Designing a minibinder against a Spongiibacter diphosphokinase

The target is 2-amino-4-hydroxy-6-hydroxymethyldihydropteridine diphosphokinase from Spongiibacter.

Target sequence: MIRSYIGLGSNQASPLAQIYGALNALKRLPGSRFIGSSRLYGSRAIGPGQQPDYINAAAAIDTALSADELLTALQRIELQHGRQRDVRWGARTLDLDILLFGDQRIDSDSLQIPHPRMAQRPFVLAPLADLSPALATANSALPTPLAELIGTEELWLINADELSNYAE

Starting binder sequence: MSIEEVIKDLYFDIIPGASDEQAERFKKKFINNPKYGKLAKEYIESGFSVEGFKKLFKALKEFLEELKKQ

Predicted starting complex, target first:
């Protein structure tokens, strides 16, 4: 089996339900074993207009799936838990990304590993650091230490008292 | 993925400082409660649906409040 790290994000349609649904689907993923998940992080949405804040998390699995087979499986989970047809240009309610797949470097038309934007994204690196501080450090190009970014208006831990805010 | 795992995973997120013994006691009481006890099974059988999650999460929080009053 190969160790893989999966990034999770949701900012729509009960983000907490989307994240837990995805984590539970990963725990049932054929050909794989669930190793653990990160804490839940809130992050400010980037992009045009006002968007709801995100929940971000990460998961670790050991998998006998190939990287392409894993990508296909993650896309099925996204469709089952996150797709809404009321948005014309493909807004997603759930994002699942392969961050790392063992020590492999993959650069194909459909898949890039390490994930190409991870190094610049505190909302990806912070959950990854919960699972492996060493991998978060090795894959970071942030100019500021990650620990200083957590607890800001851009990125924060979601505490137990806040969970209900994301369940709607 | 078992009914017990679903309940305990959510319990630990709601009460992050809880011990394994506290989670096990809560799980047993929750599963055996006639009002709430089938909601984790329904959530799993729905394929971890949003609606199933909302019912389960609300029930877990309500039951925790009920237990505090005892």
């Amino acid at each position: 089996m190969i160790r893989s790290y999966i990034g999770l994000g949701s900012n729509q349609a009960s983000p907490l339900a989307q994240i837990y649904g995805a984590l539970n689907a990963l725990k049932r993923l054929p050909g794989s074993r669930f190793i653990g998940s990160s804490r839940l992080y809130g992050s400010r949405a980037i992009g045009p207009g006002q968007q709801p804040d995100y929940i971000n998390a990460a998961a670790a699995i050991d998998t006998a799936l190939s990287a392409d087979e894993l990508l296909t499986a993650l896309q099925r989970i996204e469709l089952q838990h996150g797709r809404q047809r009321d948005v014309r240009w493909g807004a997603r309610t759930l994002d699942l990304d392969i961050l790392l797949f063992g020590d492999q470097r993959i650069d194909s038309d459909s898949l890039q590993i390490p994930h190409p934007r991870m190094a610049q994204r505190p909302f990806v690196l912070a959950p990854l650091a919960d699972l492996s501080p060493a991998l978060a450090t090795a894959n970071s190009a942030l100019p500021t230490p990650l620990a200083e970014l957590i607890g800001t208006e851009e990125l924060w831990l979601i505490n137990a008292d806040e969970l209900s805010n994301y369940a709607e | 993925m078992s009914i017990e795992e679903v309940i305990k995973d959510l319990y630990f997120d709601i009460i992050p400082g809880a011990s394994d013994e506290q989670a096990e006691r809560f799980k047993k009481k929750f599963i055996n409660n006639p009002k709430y006890g089938k909601l984790a099974k329904e959530y799993i059988e729905s394929g971890f649906s949003v609606e199933g999650f909302k019912k389960l999460f609300k029930a877990l929080k309500e039951f925790l409040e009920e237990l505090k009053k005892q």

Every structure and binding outcome here is a computed prediction, not a measurement.

Trial 1. True or false: the binder mutations Phe57→Ile and Lys61→Ala make it a weaker binder. Result: true, it is predicted to be much weaker, with no reliable docking. On binder helix 4, Phe57 rests against target Leu16, Leu163, Ser164 and Ala167, while Lys61 grazes target Ser164. Both replacements are smaller, and either could be responsible.

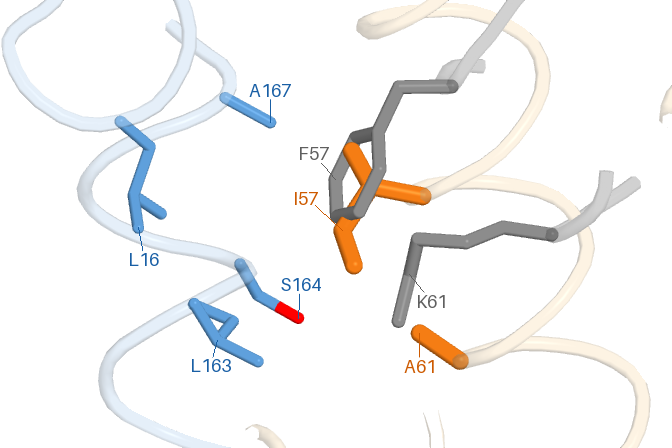
Phe57→Ile and Lys61→Ala beside target Leu16, Leu163, Ser164 and Ala167, with old side chains gray, new ones orange and target residues blue. Only one of the repeated predictions is pictured each time, with dashes for its possible hydrogen bonds; some don't hold up in repeat predictions, and the text doesn't count them.

Trial 2. Could Met1→Ile, Tyr43→Leu and Lys54→Gln weaken the interaction? Result: yes, they likely weaken it greatly, leaving the binder's placement uncertain. Binder Met1 lies against target Asn24, Lys27 and Arg28, while binder Tyr43 and Lys54 hydrogen-bond to target Asn24 and Ser14, respectively. Leucine lacks tyrosine's hydroxyl, which may contribute.

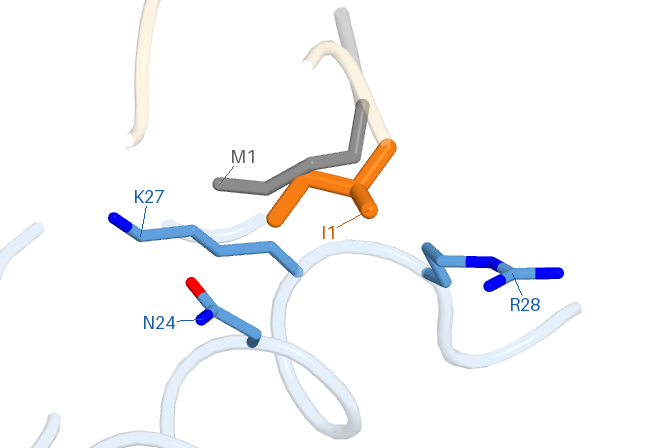
Met1→Ile, overlaid on the earlier pose, near target Asn24, Lys27 and Arg28.

Trial 3. True or false: Ile44→Glu and Phe48→Ser would cost some binding. Result: true, predicted binding falls. The binder's loop residue Phe48 covers target Gly21, Asn24, Ala25 and Arg28, with a backbone hydrogen bond to His81. Serine only hydrogen-bonds to target Asn24, and binder position 44 loses its faint touch on target Arg28. New backbone hydrogen bonds to target Tyr20 apparently cannot offset the lost packing.

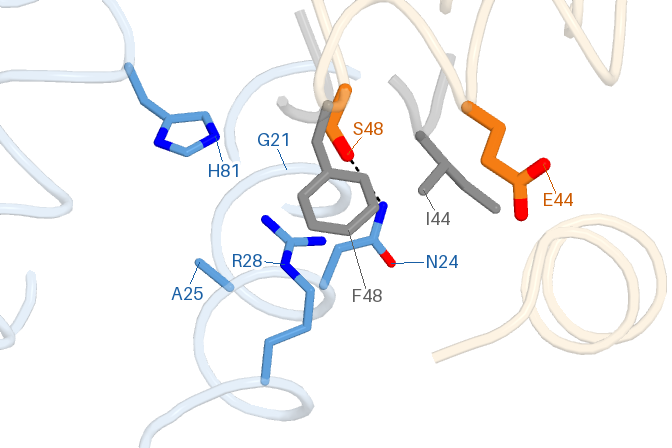
Phe48→Ser and Ile44→Glu near target Gly21, Asn24, Ala25, Arg28 and His81.

Trial 4. True or false: Ile14→Met and Phe48→Gln make a weaker binder. Result: true, far weaker in the prediction, with no dependable complex. Ile14, on binder helix 1, only brushes target Ala160 and Leu163. Flexible, polar glutamine probably substitutes poorly for the flat ring at binder position 48, though methionine may also matter.

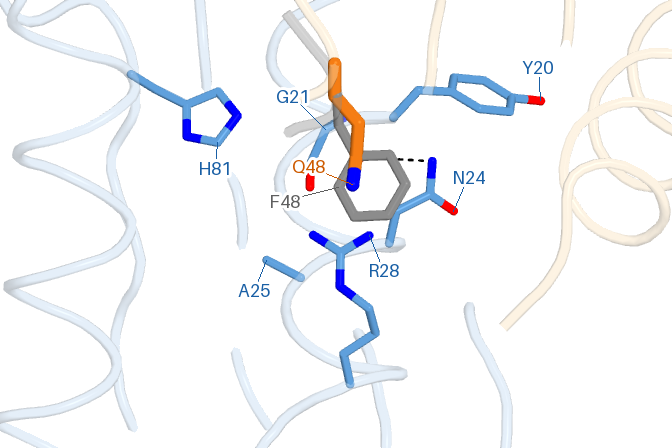
Phe48→Gln near target Gly21, Asn24, Ala25 and Arg28.

Trial 5. Could Asp13→Gln and Val50→Gln weaken the interaction? Result: yes, a large loss is predicted. Binder position 13 gives up its hydrogen bond to target Tyr20, merely resting against Tyr20 and Leu40. Binder position 50 leaves target Ala17 for Ala13 and Gln18. Contacts with target Ala25, Ala160 and Ser164 also disappear, suggesting a poorer overall fit.

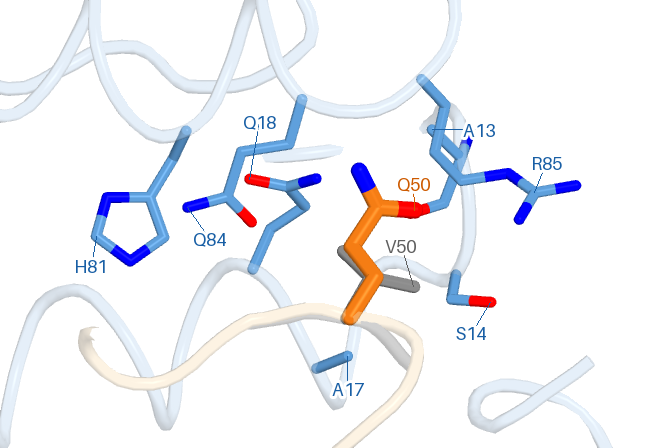
Val50→Gln near target Ala13, Ala17 and Gln18.

Trial 6. True or false: Asp13→Glu, Phe48→Tyr and Phe53→Tyr would cost some binding. Result: true, computed binding drops sharply, and docking becomes uncertain. Binder Phe53 sits on target Leu16, Ala17 and Tyr20. Added hydroxyls may be hard to bury at either ring's site, and the longer glutamate may misplace the hydrogen bond to target Tyr20.

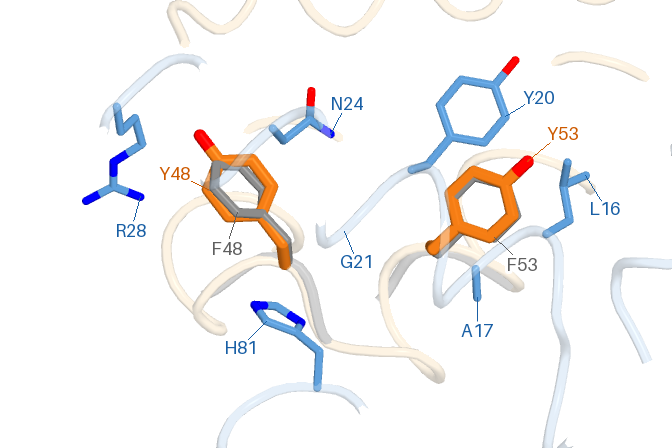
Phe48→Tyr and Phe53→Tyr, overlaid on the earlier pose, near target Leu16, Tyr20, Gly21 and Asn24.

Trial 7. True or false: Lys54→Arg, Phe57→Tyr and Lys61→Glu make a weaker binder. Result: true, it is expected to be much weaker, with no trustworthy placement. These helix 4 mutations alter the partner of target Ser14, add a hydroxyl near target Leu16 and Leu163, and reverse a charge beside target Ser164. Their effects cannot be separated.

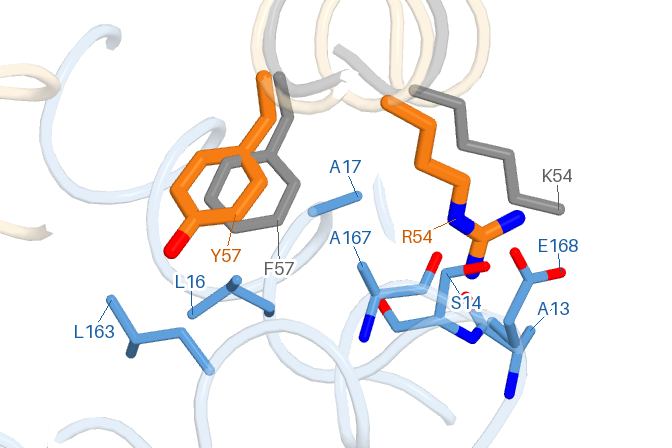
Phe57→Tyr and Lys54→Arg, overlaid on the earlier pose, near target Ser14, Leu16 and Leu163.

Trial 8. Could Phe53→Met and Phe57→Tyr weaken the interaction? Result: yes, likely by a wide margin, and no clear bound arrangement emerges. Both original rings meet target Leu16. Trading one for a flexible chain and making the other more polar may loosen this hydrophobic cluster.

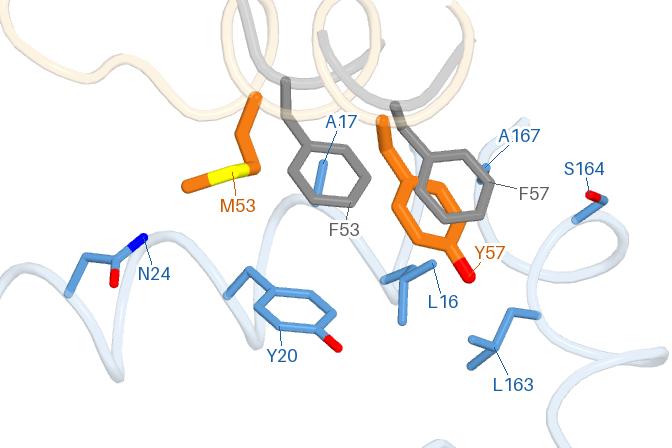
Phe53→Met and Phe57→Tyr, overlaid on the earlier pose, near target Leu16, Tyr20 and Leu163.

Trial 9. True or false: Ile14→Val and Phe53→His would cost some binding. Result: true, much predicted binding is lost, along with reliable docking. Valine shortens a side chain that scarcely reaches the target, and histidine may be too polar for target Leu16 and Ala17. The starting binder remains the best design so far.

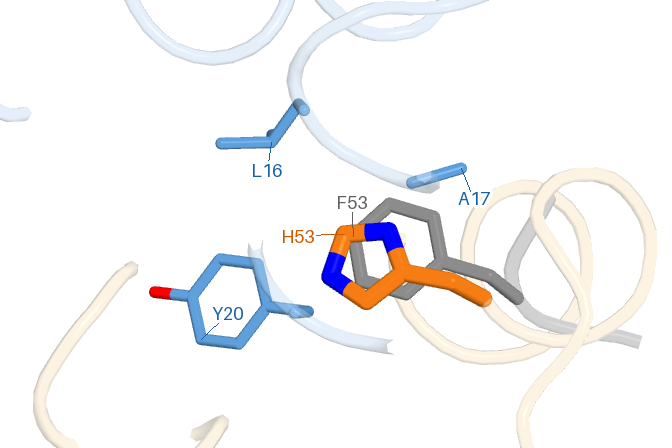
Phe53→His near target Leu16, Ala17 and Tyr20.

Trial 10. True or false: Lys8→Met, Leu10→Ile and Ile14→Leu make a weaker binder. Result: false, it is predicted to become stronger. On binder helix 1, position 8 still has no steady contact and position 10 stays against target Tyr20. Binder Leu14 now settles onto target Leu163, perhaps because leucine branches farther from the backbone, though its contribution is not isolated. All three mutations are kept.

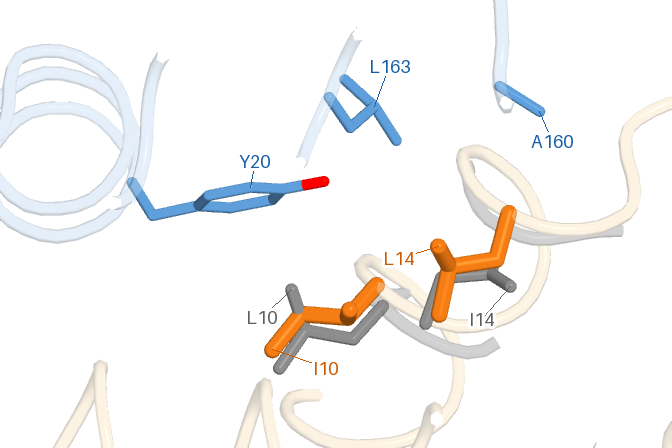
Ile14→Leu and Leu10→Ile near target Tyr20, Ala160 and Leu163.

Trial 11. Could Ile3→Glu and Leu60→Ile weaken the interaction? Result: unlikely; they are expected to strengthen it. Neither position, on binder helices 1 and 4, steadily touches the target before or after, so contacts do not explain the gain. Both mutations join the best design so far.

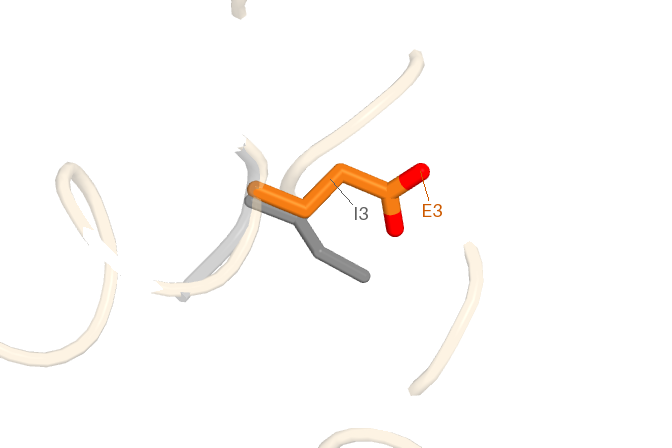
Ile3→Glu, with no target residue near enough to draw.

Trial 12. True or false: Glu5→Ala, Phe48→Ala and Phe57→Tyr would cost some binding. Result: true, modelled binding falls steeply, with no convincing complex. In the best design so far, binder Glu5 forms a salt bridge with target Lys27. The alanines remove that charge and the ring covering target Gly21 and Ala25, while tyrosine adds polarity near target Leu163. Any could contribute.

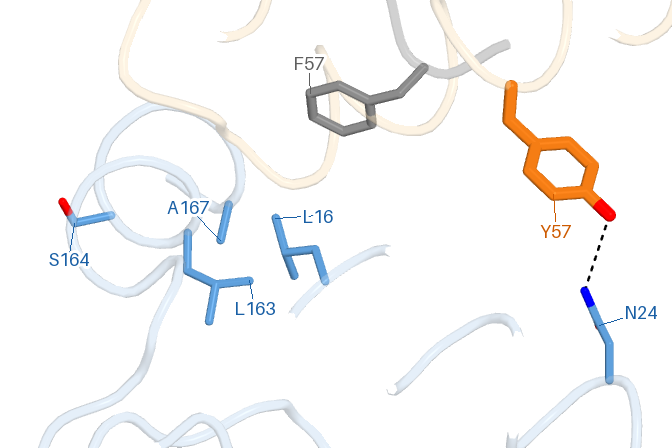
Phe57→Tyr near target Leu16, Leu163, Ser164 and Ala167.

Trial 13. True or false: Asp13→Ser, Ser46→Gly and Phe57→Met make a weaker binder. Result: true, it is predicted to be far weaker, and its placement is unclear. Serine may fall short of target Tyr20, and glycine may loosen binder helix 3 at a position without steady target contact. Methionine replaces the ring beside target Leu16, but this trial cannot apportion the loss.

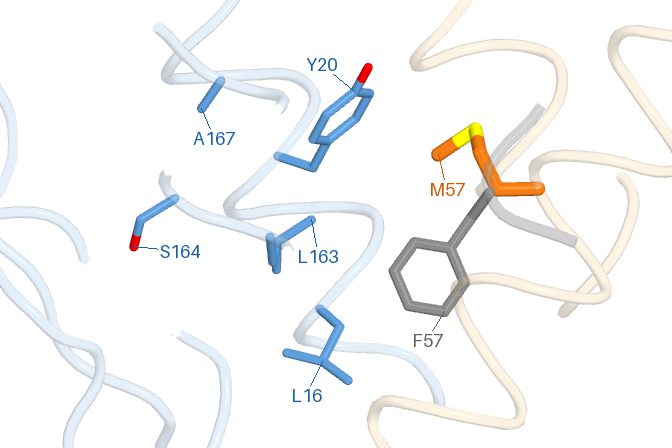
Phe57→Met near target Leu16, Tyr20 and Leu163.

Trial 14. Could Tyr36→Lys and Phe57→Met weaken the interaction? Result: unlikely; the predicted interaction strengthens. Binder position 36 has no steady contact either way, and Met57 only grazes target Leu16. However, binder Lys54 now meets target Glu168, and binder Lys61 trades its hydrogen bond to target Ser164 for bonds to the backbone of Leu163 and Ser164, which may outweigh the lost packing. Both mutations are kept, and the previous trial's loss now seems more attributable to Asp13→Ser or Ser46→Gly.

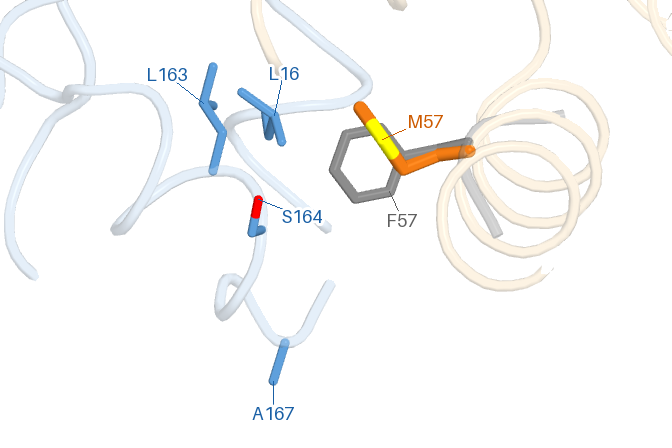
Phe57→Met near target Leu16, Leu163, Ser164 and Ala167.

Trial 15. True or false: Asp13→Trp and Lys61→Ser would cost some binding. Result: true, the computed loss is large, and docking is unreliable. Bulky tryptophan probably cannot reproduce aspartate's hydrogen bond to target Tyr20. Serine is likely too short to reach the backbone of target Leu163, Ser164 and Tyr166 as lysine does.

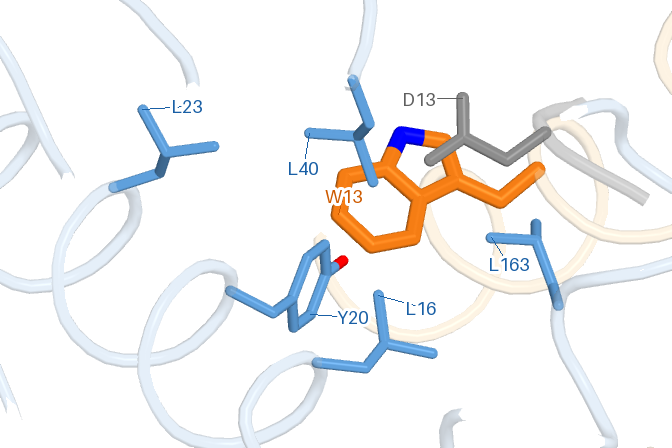
Asp13→Trp near target Tyr20, Leu23 and Leu40.

Trial 16. True or false: Asp9→Ala and Ile44→Met make a weaker binder. Result: true, much weaker in the prediction. Binder position 9 loses its salt bridge with target Lys27 and merely skims target Tyr20. Binder Met44 loses the light contact with target Arg28, and binder Lys54 leaves target Glu168. The missing charge pair is a plausible, unproven cause.

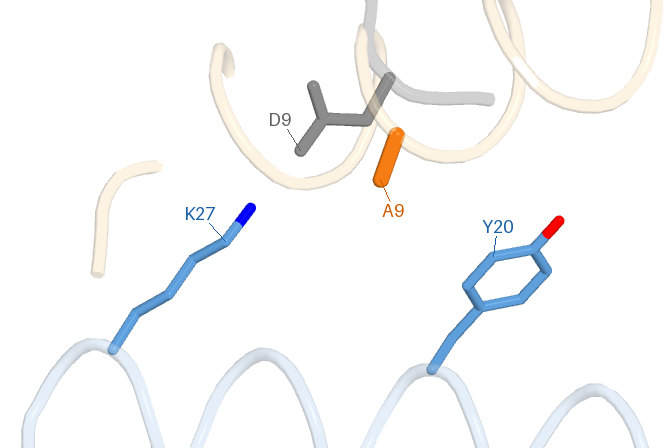
Asp9→Ala near target Tyr20 and Lys27.

Trial 17. Could Glu5→Ala, Asp9→Gly and Leu14→Asp weaken the interaction? Result: yes, a severe weakening is predicted. Binder Glu5 by now has no steady contact, but glycine removes the salt bridge to target Lys27. Binder Asp14, probably ill suited to a hydrophobic neighbour, leaves target Leu163 and Ser164 and just brushes Ala160. The binder shifts, and its Met1 loses its contacts.

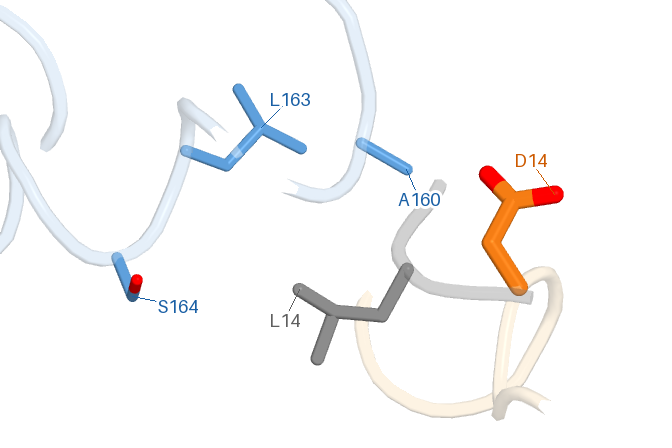
Leu14→Asp near target Ala160, Leu163 and Ser164.

Trial 18. True or false: Val50→Ile and Lys61→Glu would cost some binding. Result: true, predicted binding drops heavily. Binder Ile50 meets target Gln18 and His81 instead of Ala17. Binder Glu61 cannot donate lysine's hydrogen bonds and only skims target Leu16 and Ala167. The binder moves, gaining some contacts but pulling its Ile10 off target Tyr20.

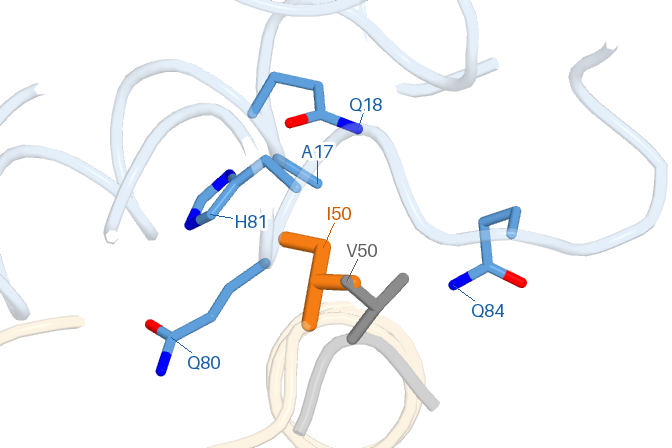
Val50→Ile, with the old binder overlaid on the new pose, near target Ala17, Gln18 and His81.

The best design overall comes from trial 14 and is predicted to bind far better than the start. It carries Ile3→Glu, Lys8→Met, Leu10→Ile, Ile14→Leu, Tyr36→Lys, Phe57→Met and Leu60→Ile.

Final binder sequence: MSEEEVIMDIYFDLIPGASDEQAERFKKKFINNPKKGKLAKEYIESGFSVEGFKKLMKAIKEFLEELKKQ

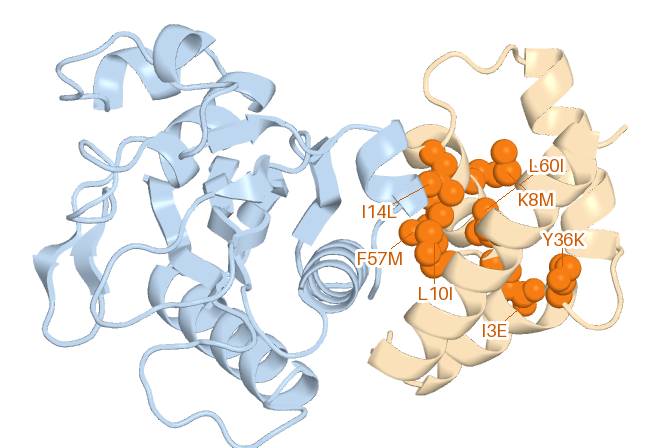
The whole final complex, target pale blue and binder pale orange, with side chains that differ from the start as orange spheres.

The predictions favor hydrophobic cover along the target helix from Leu16 to Arg28, supplied by the binder's Phe48 and Phe53 rings with Met1, Ile10 and Val50. They also favor binder Leu14 against target Leu163, while binder position 57 can be methionine. The favored polar links, binder first, are Asp9 to Lys27, Asp13 to Tyr20, Tyr43 to Asn24, Lys54 to Ser14, and Lys61 to the backbone around Ser164. Because mutations come in groups, each preference is an inference. On the binder, the predictions argue against polar or small replacements at 48 and 53, larger side chains at 50, tyrosine at 57, an acid at 14, and giving up Asp9, Asp13 or Lys61.